The target is the ascorbate-specific PTS system EIIA component from Lactobacillaceae: MAGKVITLSPKAIQFKVPVQNWQEALYVTSKPLLNMGIIKKSYIDRMIASVNQYGPYIVIAPGIALGHARPGNDIRHTAIALATLDPAINFGNKINDPVDIVIILAASNNNDHLELLQKLVKFLNNSQNLAYLKSSSSDSDADCISRLINEGENYESI

The starting binder is a 68-residue minibinder: GVAEERLKELKELLKKVPPGTTVSKNIENYIKILEKIIDSGDDSEDDEWVASFALIAAILLAILAKKQ

Computed backbone of the complex, before any changes:
């Protein structure tokens, strides 16, 4: 529990990002982790290659993509990045398109990957969390979302 | 292999969720993806990773939807 599982920096959160296609969505969402030195470009390349090979399996629910690839040497430590997209774009998933929330999971091992996935699915399956995330635009929203996700909490409009 | 095992588990999961829901449609789509993986016969580590991700994502979404 204590601290190694989810690391979402406010600096890795972007709102209402305009992208032209799903490859750009994955790249732009990943860019803060690349610039921080947490991942290498090859991790982004592997995510894109996996979608090209297997189809858009990373689009797990309406509007939501969880970009990831198998842990490898191109991840220095476990971290998350998040972007909301405006406009939403298609990944080619007939059930869940269009996507307006992209999260990158960079897990340094399988156990961390499972823990990240579990926490993110729980957070995103809460309608109040989703509504807040989709309306967010400010630096204070980024701070709040970072805290909620890192701490496993839900948005409450009190 | 791993993909065959995950496919079997996805088919069992599909029986436990209401038909016609977004969750059931997602499980059906993952089944199609795994069937394609199995037909290719590659057995790569990436094949195994994708098959395991599909099952875990489907289980988590089914549990959360059912808990409602």

The binder lays its second and third helices across a site of mixed character. At one end, the target presents Y54 and Y57 near a loop carrying H68 and R70. The site continues past I60 to a target helix bearing H113, L114, L117, V121, K122 and N125, while P62, I95 and N96 lie along its flank. All structures and binding effects described here come from computation, not from experiment. Each design makes one swap in the binder and is compared with the parent sequence, meaning the best sequence found up to that point.

With I56D, in the binder's third helix, the design is predicted to bind more tightly. The isoleucine lies against the target's L114 and L117, whereas the shorter aspartate reaches only L114. Trading a hydrophobic contact for a charge beside leucines would usually be costly, and no new hydrogen bond or salt bridge appears, so the contacts do not explain the gain. D56 becomes part of the parent sequence.

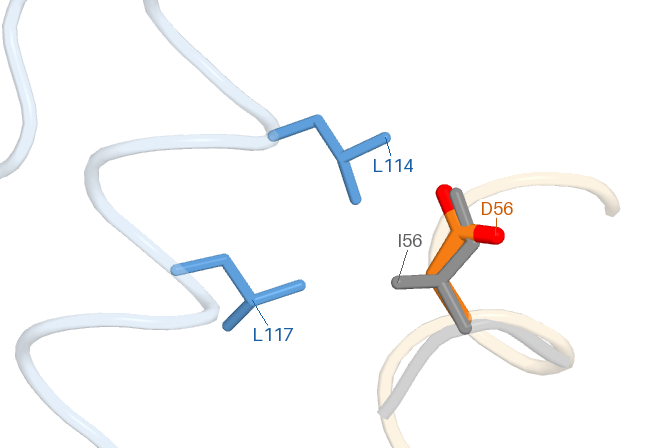
The I56D swap beside target L114 and L117, with the old side chain in gray, the new one in orange and the target's residues in blue. Here and below, any dashes link polar atoms that lie close in one sampled model; a bond that most other predictions lack is treated as absent in the text.

L64F, near the end of the same helix, leaves predicted binding about the same. The leucine touches the target's V121 and N125. Phenylalanine keeps these, extends to K122 and forms a hydrogen bond from its backbone to N125. The added contact brings no clear benefit at this edge of the site, and the leucine stays.

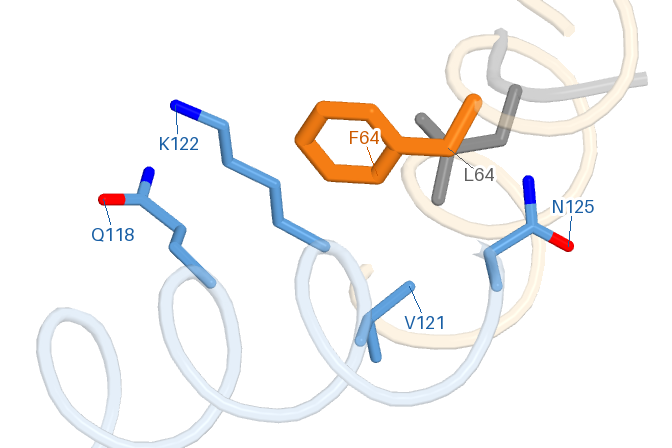
The L64F swap with target Q118, V121, K122 and N125.

The modelled interface deteriorates with D46L, near the start of the third helix. Aspartate here rests against the target's Y54 and forms a salt bridge with R70. Leucine still meets the tyrosine but cannot pair with the arginine, and the binder's neighboring E45 also loses its close packing against R70. The negative charge at position 46 probably helps hold this end of the helix against the target, so D46 is retained.

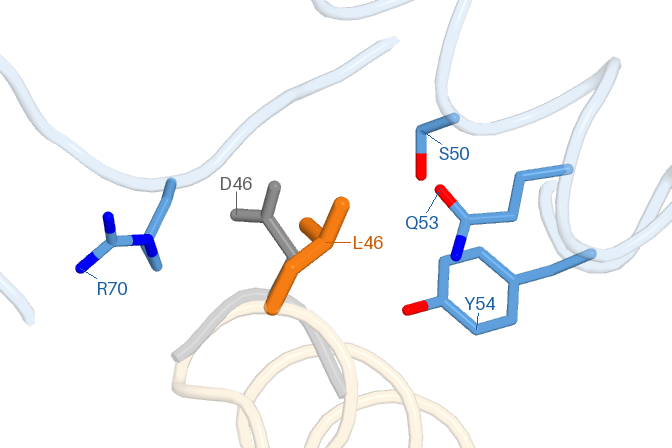
The D46L swap with target S50, Q53, Y54 and R70.

The V50N design is predicted to bind much more weakly. One turn along from D46, the binder's valine nestles against the target's Y54 and Y57. Asparagine stays beside Y57 and forms hydrogen bonds to it and to the target's S50, but it gives up Y54. The binder's D46 also comes away from Y54, and D47 loses its backbone hydrogen bond to that residue. The new polar bonds appear to be poor compensation for a compact nonpolar group between aromatic rings.

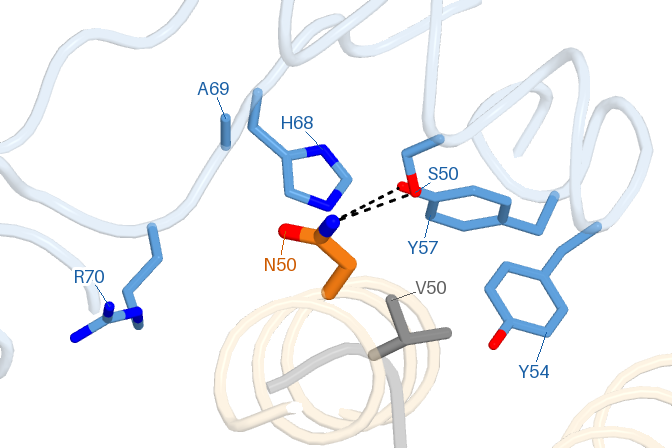
The V50N swap among target S50, Y54, Y57, H68 and R70.

Y30I, in the binder's second helix, causes a large deterioration in the modelled interface. The tyrosine lies against the target's Y57 and hydrogen-bonds to its backbone. Isoleucine is shorter, has no hydroxyl and makes no lasting contact with the target, and the contact between binder D46 and target Y54 disappears as well. Hydrophobic character alone does not seem to replace the reach and polar tip of tyrosine.

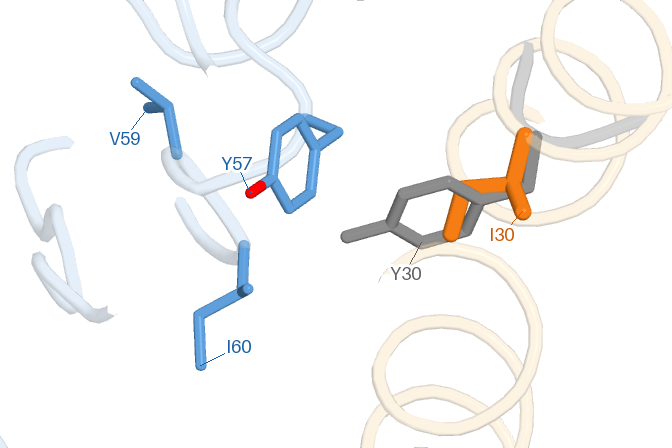
The Y30I swap near target Y57, V59 and I60.

One turn further along that helix, I33F gives a design predicted to bind more weakly. Isoleucine touches the target's Y57, and the larger phenylalanine touches both Y57 and Y54. Meanwhile the binder's E45 no longer lies snugly against R70. The ring may crowd the tyrosines and shift the start of the third helix, costing more than its added contact returns. I33 remains in the parent sequence.

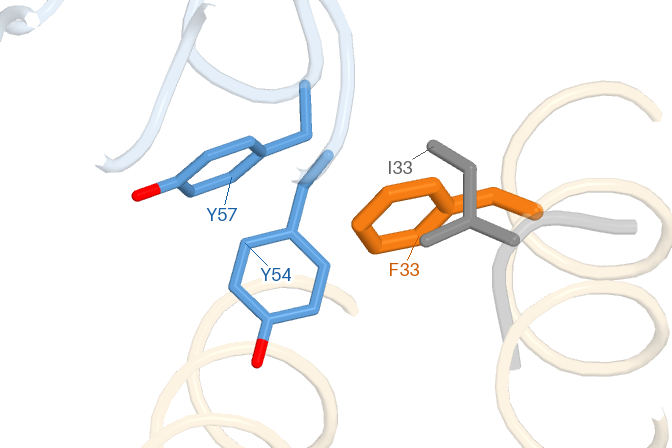
The I33F swap beside target Y54 and Y57.

L61E also weakens predicted binding. In the third helix, the binder's leucine spans the target's I60 and V121, both nonpolar. Glutamate keeps the contact with I60, loses V121 and finds no positive partner. A likely explanation is that the carboxylate is partly shielded from water while covering less of the hydrophobic surface.

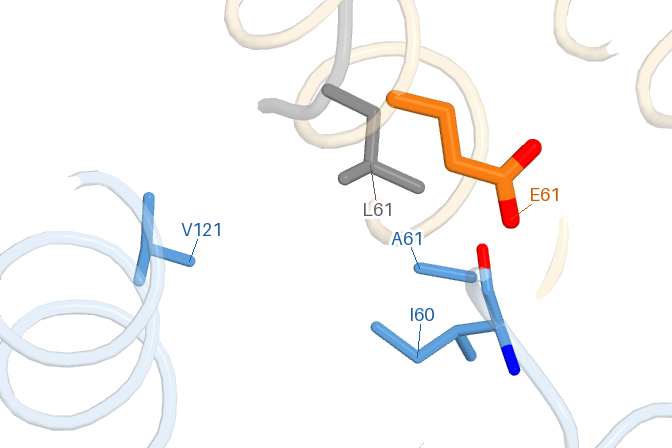
The L61E swap with target I60, A61 and V121.

With F53H, the modelled interface deteriorates sharply. The binder's F53 sits in the middle of the third helix, its ring surrounded by the target's Y57, I60, H68 and L117. Histidine preserves most of this arrangement and adds a hydrogen bond to H113, but it no longer reaches I60. The smaller, more polar ring seems to fill the pocket poorly, and the hydrogen bond does not make up the difference.

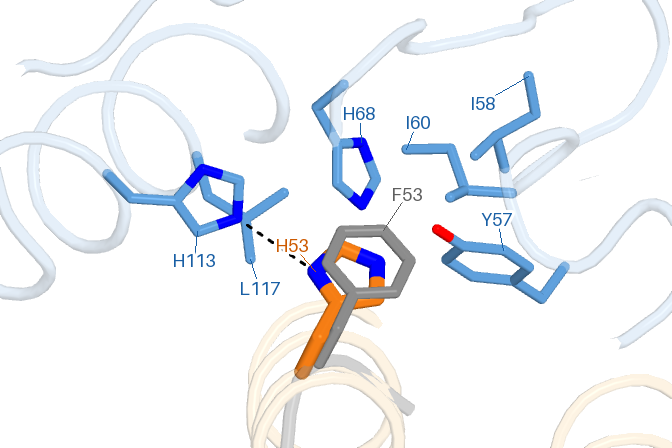
The F53H swap among target Y57, I60, H68, H113 and L117.

The F53L design is likewise predicted to bind far more weakly. Leucine touches the target's Y57, H68 and H113, but loses I60 and L117. Because leucine is thoroughly nonpolar, the polarity of histidine cannot be the whole story at this position. Both replacements miss I60, which suggests that the pocket needs the size and flat shape of the phenyl ring.

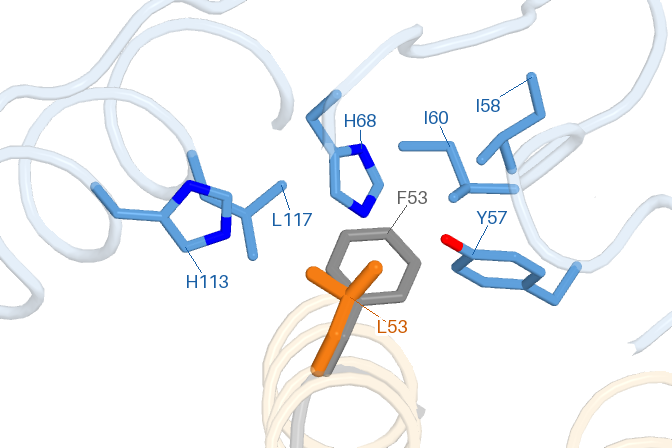
The F53L swap among target Y57, I60, H68, H113 and L117.

E45R, at the start of the third helix, makes little difference to predicted binding. Glutamate forms a salt bridge with the target's R70. Arginine still lies against R70, but now sets one positive charge close to another. Long, flexible side chains at a rim can often leave their charges in water, which may explain why this reversal is tolerated when losing the adjacent D46 is not. The parent sequence keeps E45.

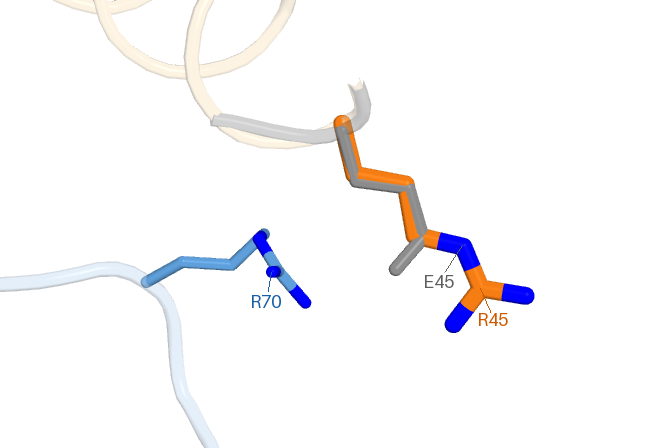
The E45R swap beside target R70.

The modelled interface is about as good with S44R as without it. The serine, in the binder's loop just before the third helix, only grazes the target's Y54. Arginine reaches out to the target's Q53, while the binder's D47 loses its packing against Y54. The gain and loss may offset each other, or both may be minor, and the swap is not carried forward.

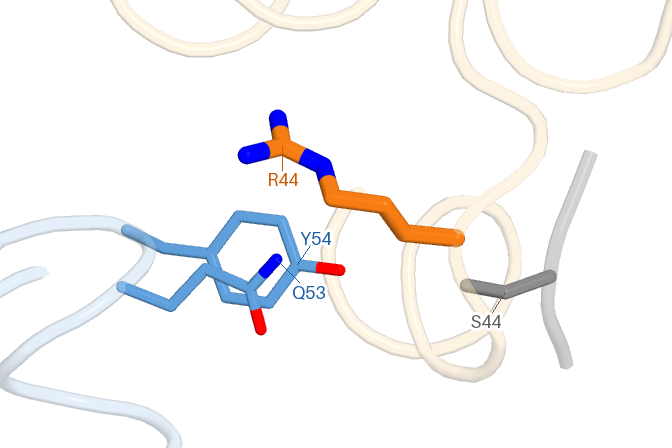
The S44R swap near target Q53 and Y54.

For F53R, the prediction is much weaker binding. Arginine abandons the contacts that phenylalanine makes with the target's Y57, I60, H68 and L117. It lies against H113 instead and hydrogen-bonds to N110. The charged group appears to seek more polar surroundings and leave the pocket unfilled, in keeping with the results for histidine and leucine. F53 stays.

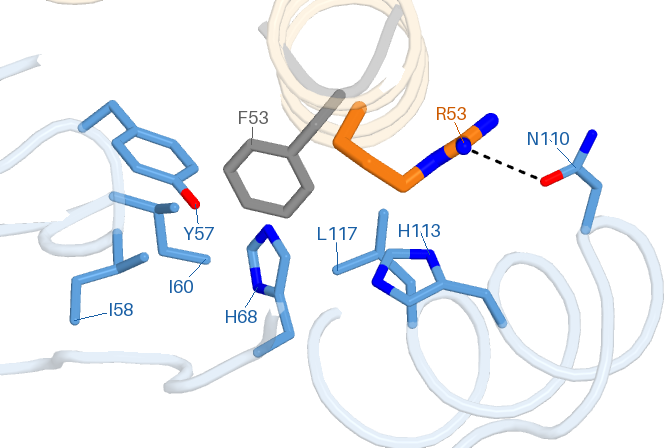
The F53R swap with target Y57, I60, H68, N110, H113 and L117.

L60S has no clear effect on the modelled interface. The binder's leucine, in the third helix, covers the target's L117, Q118 and V121, whereas serine touches only V121. Removing so much nonpolar contact might be expected to matter, and the contacts alone do not show why it is tolerated. The parent sequence is unchanged.

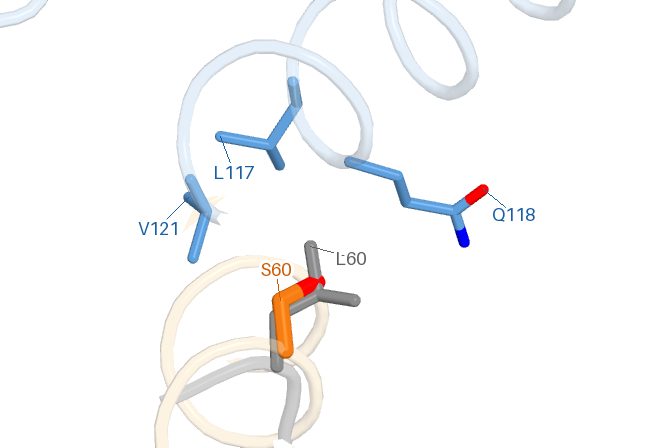
The L60S swap beside target L117, Q118 and V121.

The Y30A design is predicted to bind more weakly. Like isoleucine, alanine loses both the contact with the target's Y57 and the hydrogen bond to its backbone. Elsewhere, the binder's N26 gains a hydrogen bond to the backbone of target I60, and F53 gains contact with H113. These adjustments may be why the loss is smaller than with Y30I, but neither replacement matches tyrosine.

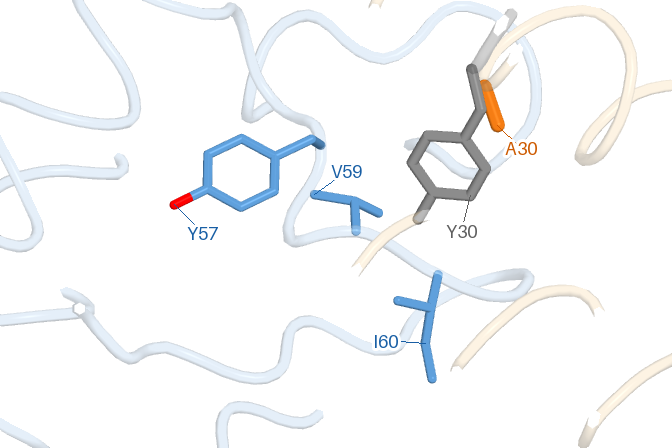
The Y30A swap near target Y57, V59 and I60.

With L64E, the modelled interface improves. Glutamate gives up the leucine's contact with the target's V121, lies along K122 and N125, and hydrogen-bonds through its backbone to N125. The binder's N26 also gains its bond to the backbone of target I60. Phenylalanine reaches K122 and bonds to N125 too, without benefit, so those contacts are unlikely to be the whole cause. A negative charge near the lysine may help, although no salt bridge is seen. The parent sequence now carries I56D/L64E.

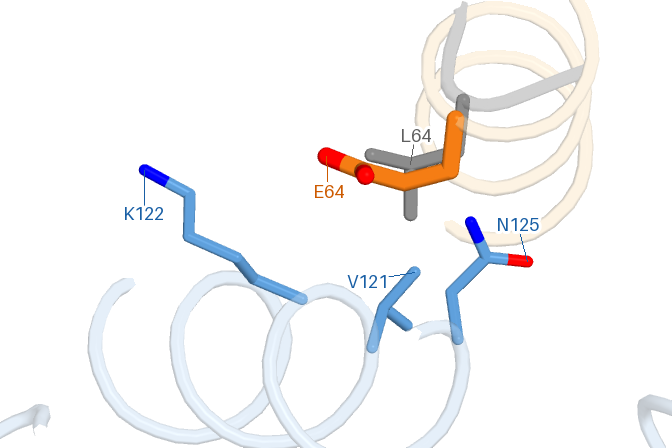
The L64E swap with target V121, K122 and N125.

V50Q is predicted to bind more weakly than this new parent sequence. Glutamine touches the target's Y54 and Y57 just as valine does, but its neighbors in the binder are disturbed: I33 loses contact with Y57, D46 with Y54, and E45 its packing against R70. The longer, polar side chain may push this cluster apart. Together with V50N, the result points to a preference for a small nonpolar residue here.

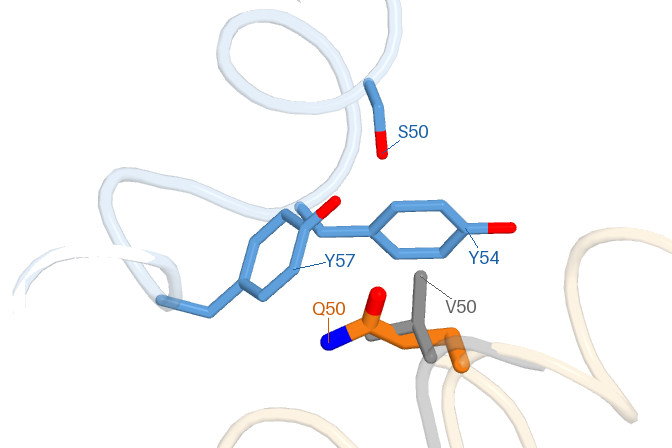
The V50Q swap with target S50, Y54 and Y57.

Predicted binding holds roughly steady with L60F. Phenylalanine keeps the leucine's contacts with the target's L117, Q118 and V121 and extends to L114. Since neither serine nor phenylalanine clearly changes the outcome, binder position 60 appears insensitive to size despite facing a hydrophobic patch. L60 is kept.

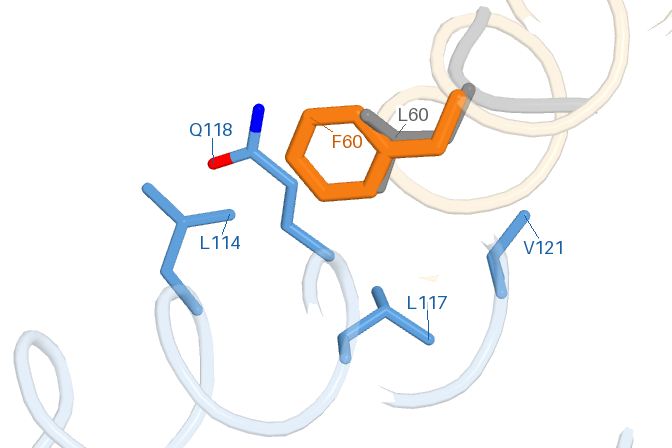
The L60F swap along target L114, L117, Q118 and V121.

W49S leaves the modelled interface at about the same level. The tryptophan, early in the binder's third helix, spreads over the target's H68, R70, P71 and H113, while serine meets only R70. The contacts do not explain why so large a deletion costs so little, though the indole may be resting on a fairly polar surface that is equally well served by water. W49 remains in the parent sequence.

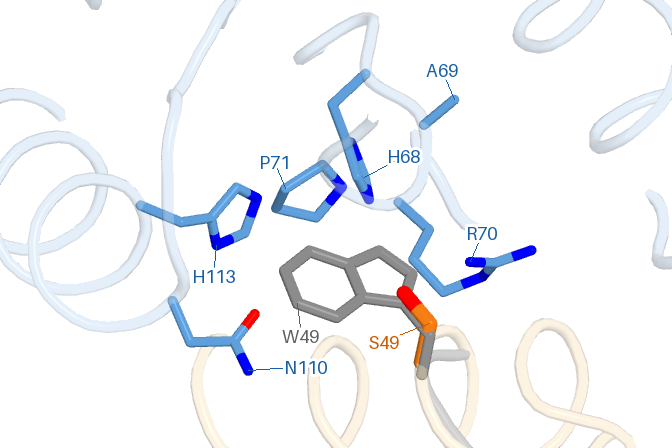
The W49S swap with target H68, R70, P71 and H113.

The D42E design is predicted to bind about as well as the parent sequence. Position 42 lies in the loop between the binder's second and third helices, and neither side chain makes a persistent contact with the target. Lengthening an acidic residue away from the interface has little to act on, and the swap is not adopted.

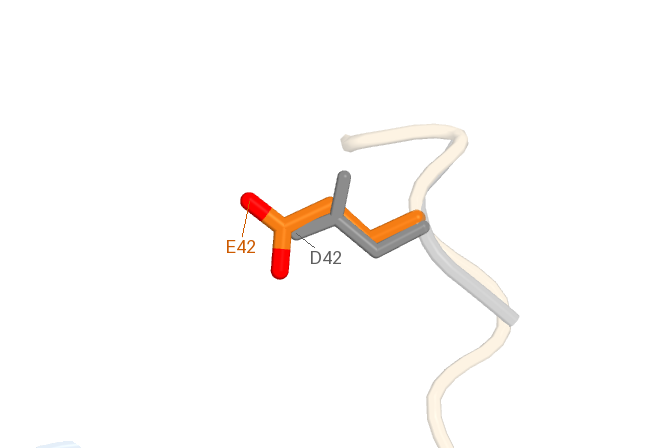
The D42E swap, with no target residue close enough to be drawn.

The best design overall is I56D/L64E, which is predicted to bind more tightly than the starting binder and has a confidently modelled interface: GVAEERLKELKELLKKVPPGTTVSKNIENYIKILEKIIDSGDDSEDDEWVASFALDAAILLAIEAKKQ

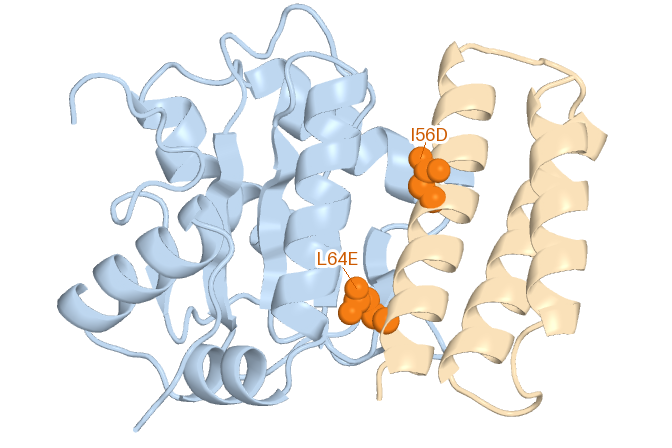
The final complex, with the target in pale blue, the binder in pale orange and the side chains that differ from the start as orange spheres.

For this target, the predictions favor a closely fitted nonpolar core organized around its Y54, Y57 and I60. The binder needs phenylalanine at 53 to fill the pocket formed by target Y57, I60, H68 and L117, a compact valine at 50 against the two tyrosines, and tyrosine at 30 to meet both the side chain and the backbone of Y57. In supporting roles, the models prefer isoleucine to a bulkier ring at binder position 33, leucine to an acid at 61, and an aspartate at 46 paired with the target's R70.

Acidic residues are favored at binder positions 56 and 64, along the target helix that runs from L114 to N125, although the reasons are uncertain, especially at 56. Positions 42, 44, 45, 49 and 60 tolerate the swaps tried, even where contacts are lost. The predictions argue against shrinking Y30 or F53, placing polar groups at 50, 53 or 61, and removing the charge at 46. They also discourage trading the fit of the core for extra hydrogen bonds, since every swap that adds one at position 50 or 53 is predicted to bind much more weakly.